# Reading a nanobody interface on a RelE/ParE toxin

The target is a RelE/ParE family toxin from a type II toxin-antitoxin system of Methylosinus: MRKLVYRLAANRDLKDIADFIGETSGDLDAGLAVADRFRAQCAKLAASPILLGRPREELSPGLRGYLFRDYIIFFRCTDERLEIVNILHSRRDLAATLDSSDGSP

The starting binder is a nanobody (VHH): EVQLVESGGGLVQPGGSLRLSCVGSGRTSSYGIRGWYRQAPGQEPEFLARIIIDIGTEYADSVKGRFTISRDLAKSTVYLQMDYLKPEDTAVYYCNAAKAAVPISAWGQGTQVTVSS

The binder's CDR3 lies against a target helix carrying Asp13, Asp16, Ile17 and Phe20, and reaches Leu88, His89 and Arg92. CDR2 meets the target's Arg7, Leu94 and a greasy patch around Leu59, Leu63 and Phe74. Numbering is sequential along each chain rather than by an antibody scheme.

All structures and outcomes here are computed predictions, not measurements. Each variant mutates the binder and is compared with the reference, the best design up to that point.

## 1. Ala101 to Leu and Ile104 to Asn

In CDR3, Ala101 nestles against the target's Asp13 and Ile17, and its backbone hydrogen-bonds to Tyr71. Ile104 only grazes the target's Arg92.

This variant is predicted to bind far more loosely than the starting design. It has no reliable modelled placement. Leucine may overfill alanine's niche, but the two mutations cannot be separated.

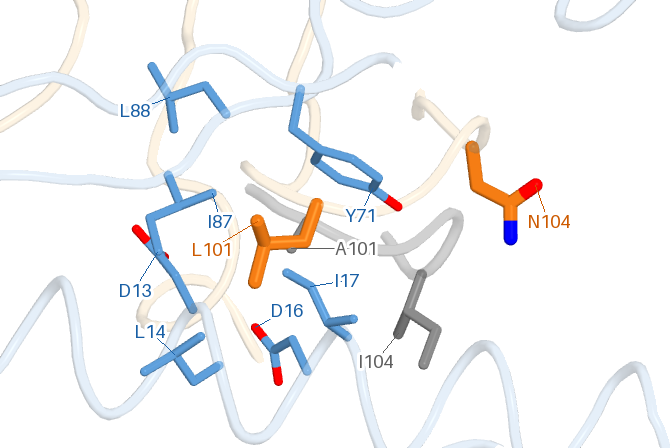
Ala101 to Leu and Ile104 to Asn, with the target's Asp13, Ile17 and Tyr71; old side chains are gray, new ones orange and target residues blue. Throughout, dashed lines are the polar contacts of just the one model drawn; the discussion ignores those that don't recur across predictions.

## 2. Arg50 to Tyr

Arg50, in CDR2, hydrogen-bonds to the backbone of the target's Arg92 and leans on Leu94.

The mutation makes the binder inferior to the reference in predicted binding. Tyrosine keeps the Leu94 contact and shifts its hydrogen bond to that residue's backbone. Removing arginine may also leave the binder's Glu58 less well balanced in charge.

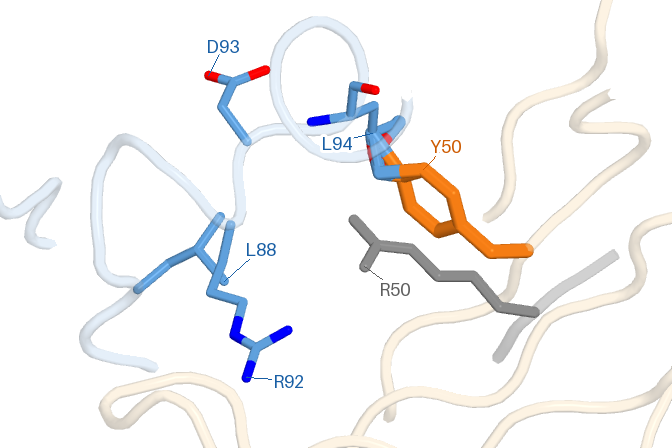
Arg50 to Tyr, with the target's Arg92, Asp93 and Leu94.

## 3. Val102 to Ile

Val102, in CDR3, rests on the target's Asp16 and Phe20, with a backbone hydrogen bond to Arg92.

Predicted affinity stays about level, so valine remains. Isoleucine makes the same contacts, and its extra carbon apparently adds little.

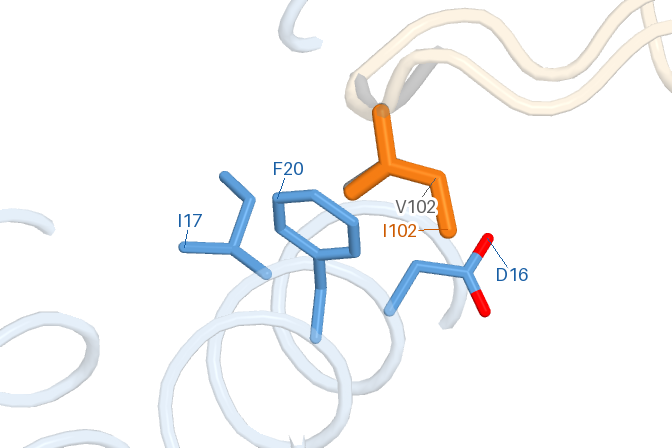
Val102 to Ile, with the target's Asp16, Ile17 and Phe20.

## 4. Ser105 to Asp

Ser105, late in CDR3, scarcely reaches the target's Arg92.

The variant is predicted to bind more tightly and becomes the reference. Aspartate forms a salt bridge with Arg92, a plausible source of the gain. The binder's Ser29 also picks up a backbone hydrogen bond to the target's Arg12.

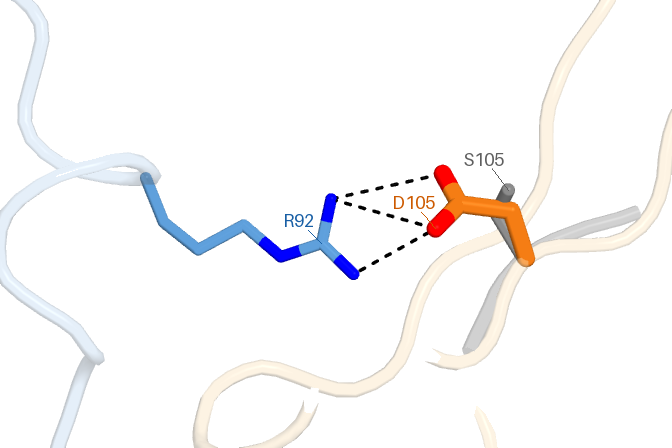
Ser105 to Asp, with the target's Arg92.

## 5. Ile33 to Trp

Ile33, in CDR1, sits against the target's Arg92.

In modelled binding, tryptophan leaves the binder far behind the reference. It touches both Leu88 and Arg92 on the target, but the binder's Arg50 stops packing against Leu94, and Ile55 trades Leu63 for Val85. The bulky ring probably nudges CDR2 out of place.

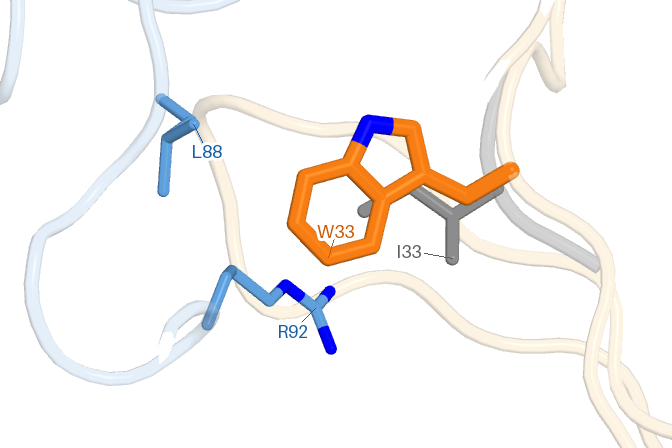
Ile33 to Trp, with the target's Leu88 and Arg92.

## 6. Arg50 to Tyr and Glu58 to Asn

Arg50 holds the target's Arg92 backbone and Leu94. The binder's Glu58, also in CDR2, touches the target's Leu59 and Leu94 and lies near the like-charged Asp93.

Predicted affinity rises, and both mutations enter the reference. Tyr50 hydrogen-bonds to the backbones of the target's Leu94 and Ala95, while Asn58 settles against Ala95. The binder's Asp54, Ala101 and Ile104 gain backbone hydrogen bonds to Arg7, Tyr71 and Arg92, respectively.

Tyrosine alone was a setback in variant 2, so relieving repulsion with Asp93 may be what helps. However, Asn58 is not tested alone, and Asp105 has arrived in the meantime.

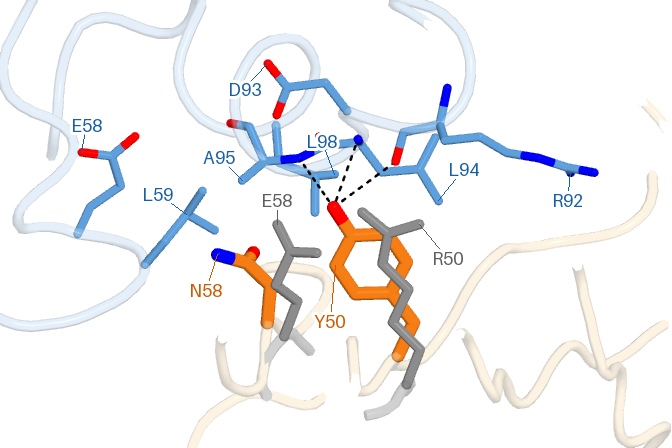
Arg50 to Tyr and Glu58 to Asn, with the target's Leu59, Asp93, Leu94 and Ala95.

## 7. Asp105 to Ser

Asp105 forms the salt bridge with the target's Arg92.

Restoring serine leaves predicted binding on par with the reference, which keeps aspartate. The bridge disappears, as does the packing of the binder's Lys99 against the target's Asp16. The bridge seems to matter less with Tyr50 and Asn58 present.

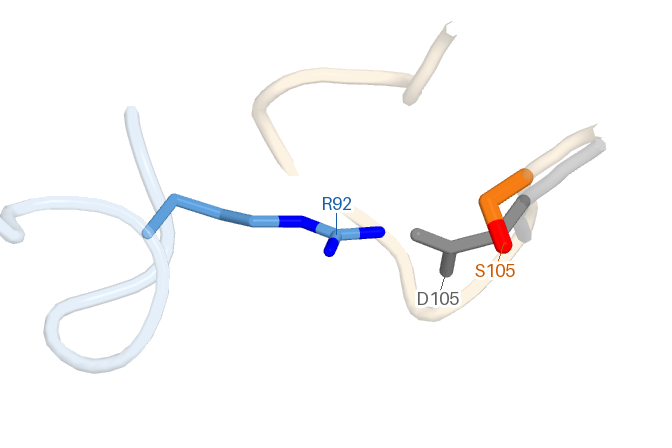
Asp105 to Ser, with the target's Arg92.

## 8. Tyr50 to Met and Asp54 to Asn

Tyr50 bonds to the target's backbone at Leu94 and Ala95. Asp54, in CDR2, touches the target's Ala9 and holds Arg7 through a salt bridge and a backbone hydrogen bond.

The pair is expected to weaken binding and is dropped. Methionine keeps only the packing against Leu94, while asparagine merely brushes Arg7 and its surroundings. Two polar anchors vanish together, and either loss could be responsible.

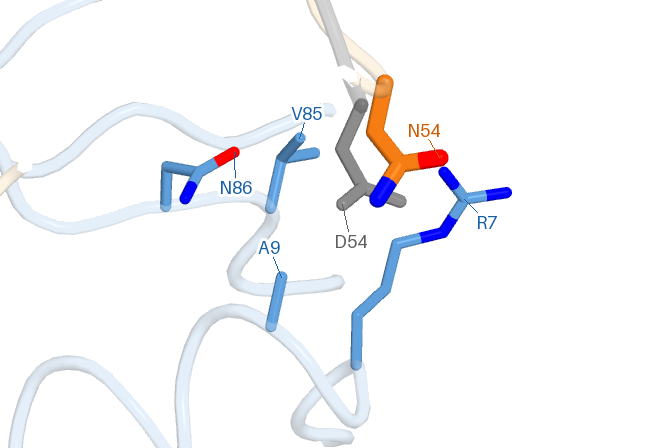
Asp54 to Asn, with the target's Arg7, Ala9, Val85 and Asn86.

## 9. Gly32 to Asp

Gly32, in CDR1, has no lasting contact with the target.

With aspartate here, predicted affinity falls. It gains a salt bridge to the target's Arg12 and a hydrogen bond to Asn86, but lands near the negative Asp13. The binder's Asp54 also loses its backbone bond to Arg7. Repulsion, or the loss of glycine's flexibility, may outweigh the new bonds.

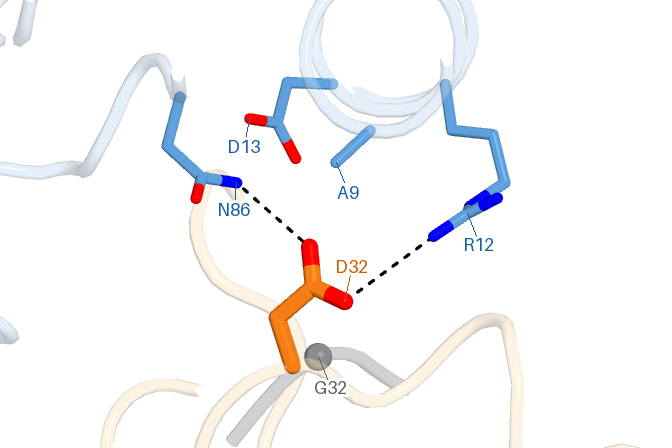
Gly32 to Asp, with the target's Arg12, Asp13 and Asn86.

## 10. Ser29 to Val

Ser29, in CDR1, makes a backbone hydrogen bond to the target's Arg12.

The variant is modelled as the tighter binder and becomes the reference. Valine only skims Arg12. Elsewhere, the binder's Ile55 gains contact with the target's Val85, and Lys99 stops packing against Asp16. These contacts offer no clear explanation for the gain.

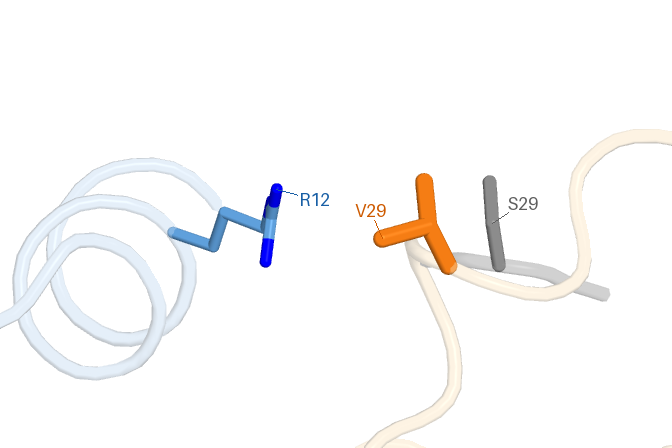
Ser29 to Val, with the target's Arg12.

## 11. Asp54 to Pro

Asp54 grips the target's Arg7 by both charge and a backbone hydrogen bond.

Proline makes the binder far inferior in predicted binding. It rests against the target's Arg7 and Val85 but forms neither bond, and the neighbouring Ile55 loses Val85. Losing the charge is a likely cause, and proline's rigidity may add to it.

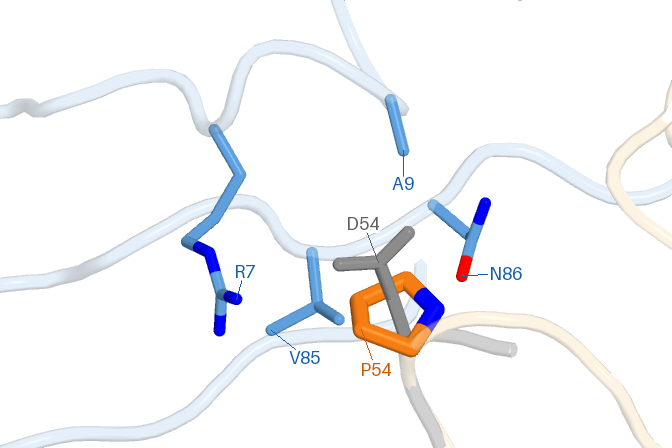
Asp54 to Pro, with the target's Arg7 and Val85.

## 12. Asp54 to Trp

The same aspartate, paired with the target's Arg7, now gives way to a large aromatic residue.

Affinity is predicted to drop sharply. Tryptophan makes only glancing contact with the target's Arg7, Ala9, Arg76 and Val85, and the binder's Ile104 loses its bond to Arg92. All three replacements at position 54 remove the salt bridge, which suggests that the charge matters.

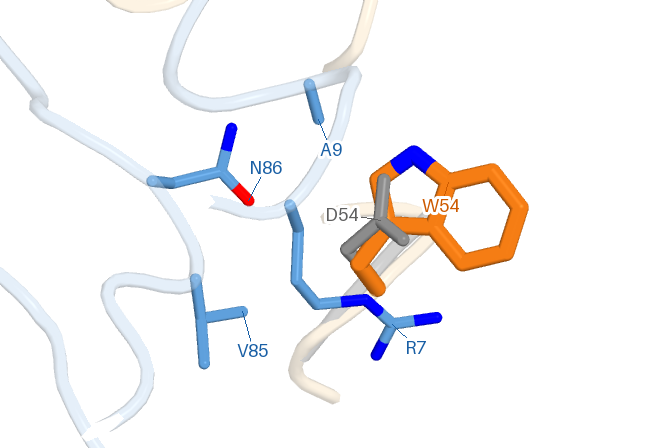
Asp54 to Trp, with the target's Arg7, Ala9 and Val85.

## 13. Ile104 to Trp

Ile104, in CDR3, hydrogen-bonds through its backbone to the target's Arg92.

This variant is predicted to bind more loosely than the reference. Tryptophan reaches the target's Phe20, and the binder's Val29, Lys99 and Ala101 add contacts, but the bond to Arg92 is lost. Accommodating the ring may shift the backbone at a cost the extra contacts cannot repay.

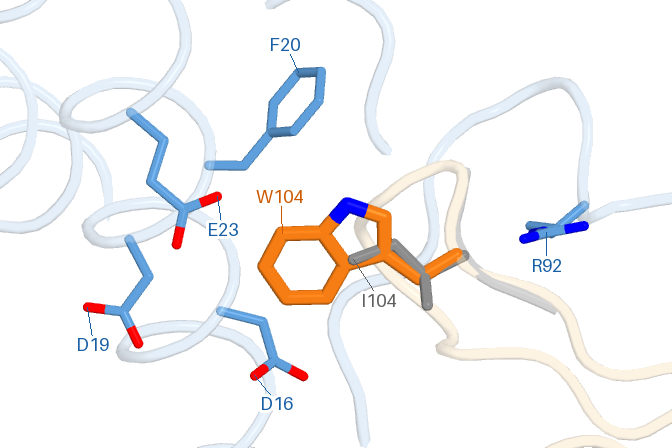
Ile104 to Trp, with the target's Phe20 and Arg92.

## 14. Ile55 to Ser

Ile55, in CDR2, fits among the target's Leu59, Leu63, Phe74, Val85 and Asn86, with a backbone hydrogen bond to Ser60.

Serine puts the binder far below the reference in computed binding. It keeps the Ser60 bond and adds one to Asn86, but all the packing goes. A small polar group probably cannot replace the burial of a hydrophobic side chain here.

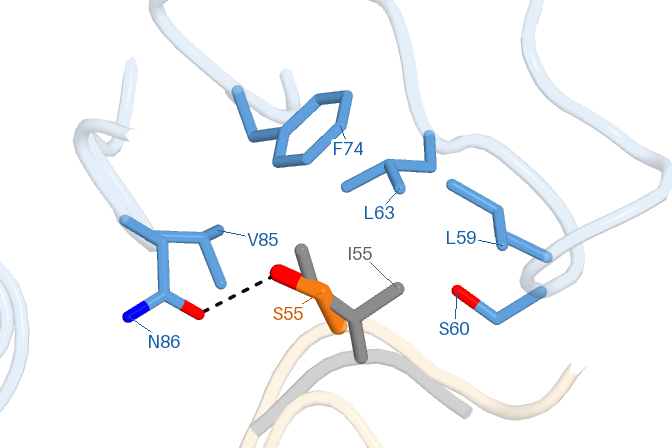
Ile55 to Ser, with the target's Leu59, Ser60, Leu63, Phe74, Val85 and Asn86.

## 15. Tyr50 to Phe

Tyr50 lies against the target's Leu94 and hydrogen-bonds to the Leu94 and Ala95 backbone. Phenylalanine differs only in lacking the hydroxyl.

Predicted affinity decreases steeply. The ring still touches Leu94, but the hydrogen bonds are gone, and the binder's Asn58 loses Ala95. The hydroxyl appears to pin this stretch of the target.

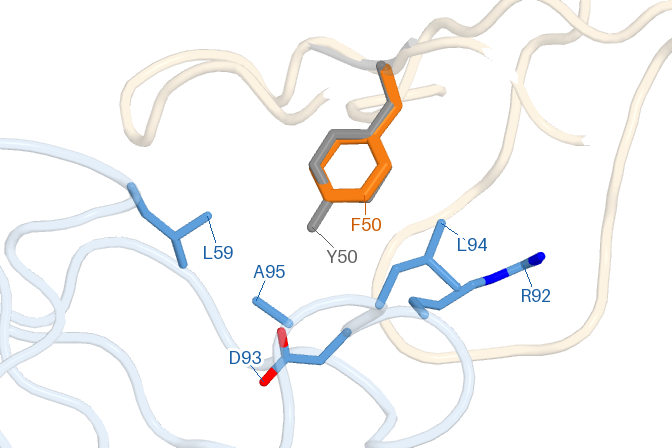
Tyr50 to Phe, with the target's Leu94 and Ala95.

## 16. Ala100 to Pro and Val102 to Gly

In CDR3, Ala100 touches the target's Leu88 and pairs backbone to backbone with His89. Val102 contacts the target's Asp16 and Phe20 and bonds to Arg92.

The variant is expected to bind far more weakly, and no dependable arrangement of the complex emerges. Proline lacks a backbone NH and glycine has no side chain to pack, so either could unsettle the loop.

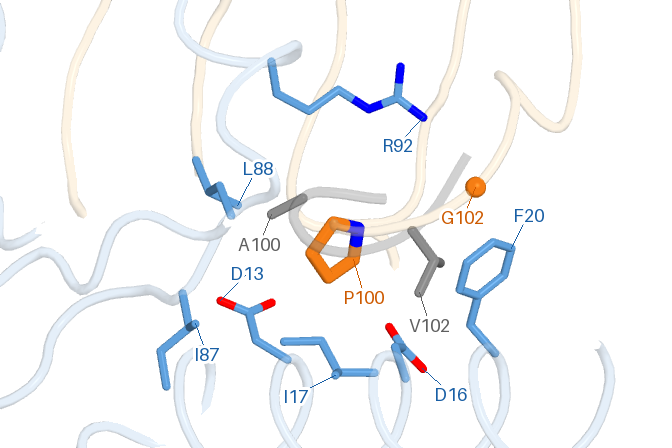
Ala100 to Pro and Val102 to Gly, with the target's Asp16, Phe20, Leu88 and Arg92.

## What the target wants

The best design comes from variant 10 and carries Val29, Tyr50, Asn58 and Asp105: EVQLVESGGGLVQPGGSLRLSCVGSGRTVSYGIRGWYRQAPGQEPEFLAYIIIDIGTNYADSVKGRFTISRDLAKSTVYLQMDYLKPEDTAVYYCNAAKAAVPIDAWGQGTQVTVSS

It is predicted to bind far better than the starting design, with a confidently modelled interface.

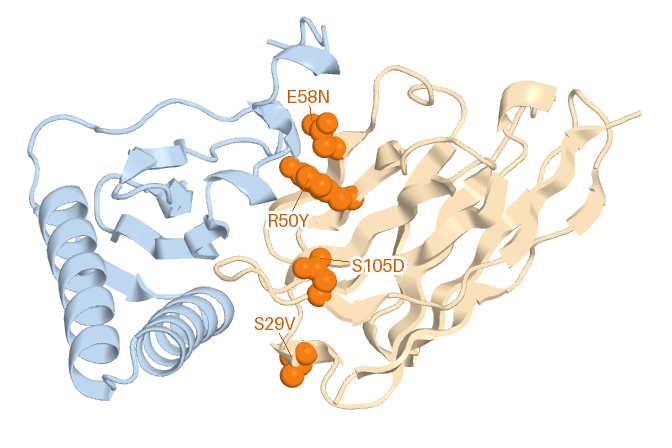
The final complex, with the target pale blue, the binder pale orange and side chains that differ from the start as orange spheres.

In CDR2, the predictions favor hydrophobic Ile55 in the target's Leu59, Leu63 and Phe74 patch, and acidic Asp54 facing Arg7. They also favor Tyr50, whose hydroxyl reaches the target's Leu94 and Ala95 backbone, provided it comes with neutral Asn58.

In CDR3, they favor keeping Lys99 against the target's Asp16, small Ala100 and Ala101, and valine or isoleucine at 102, although the alanines were changed only in double mutations. Asp105 pairs with the target's Arg92 but looks dispensable in the later design. Val29, in CDR1, helps for unclear reasons.

The predictions argue against tryptophan at binder positions 33, 54 and 104, proline at 54, an acid at 32, serine at 55 and removing the hydroxyl at 50. Against this target, a new contact seems to help only if the existing anchors survive it.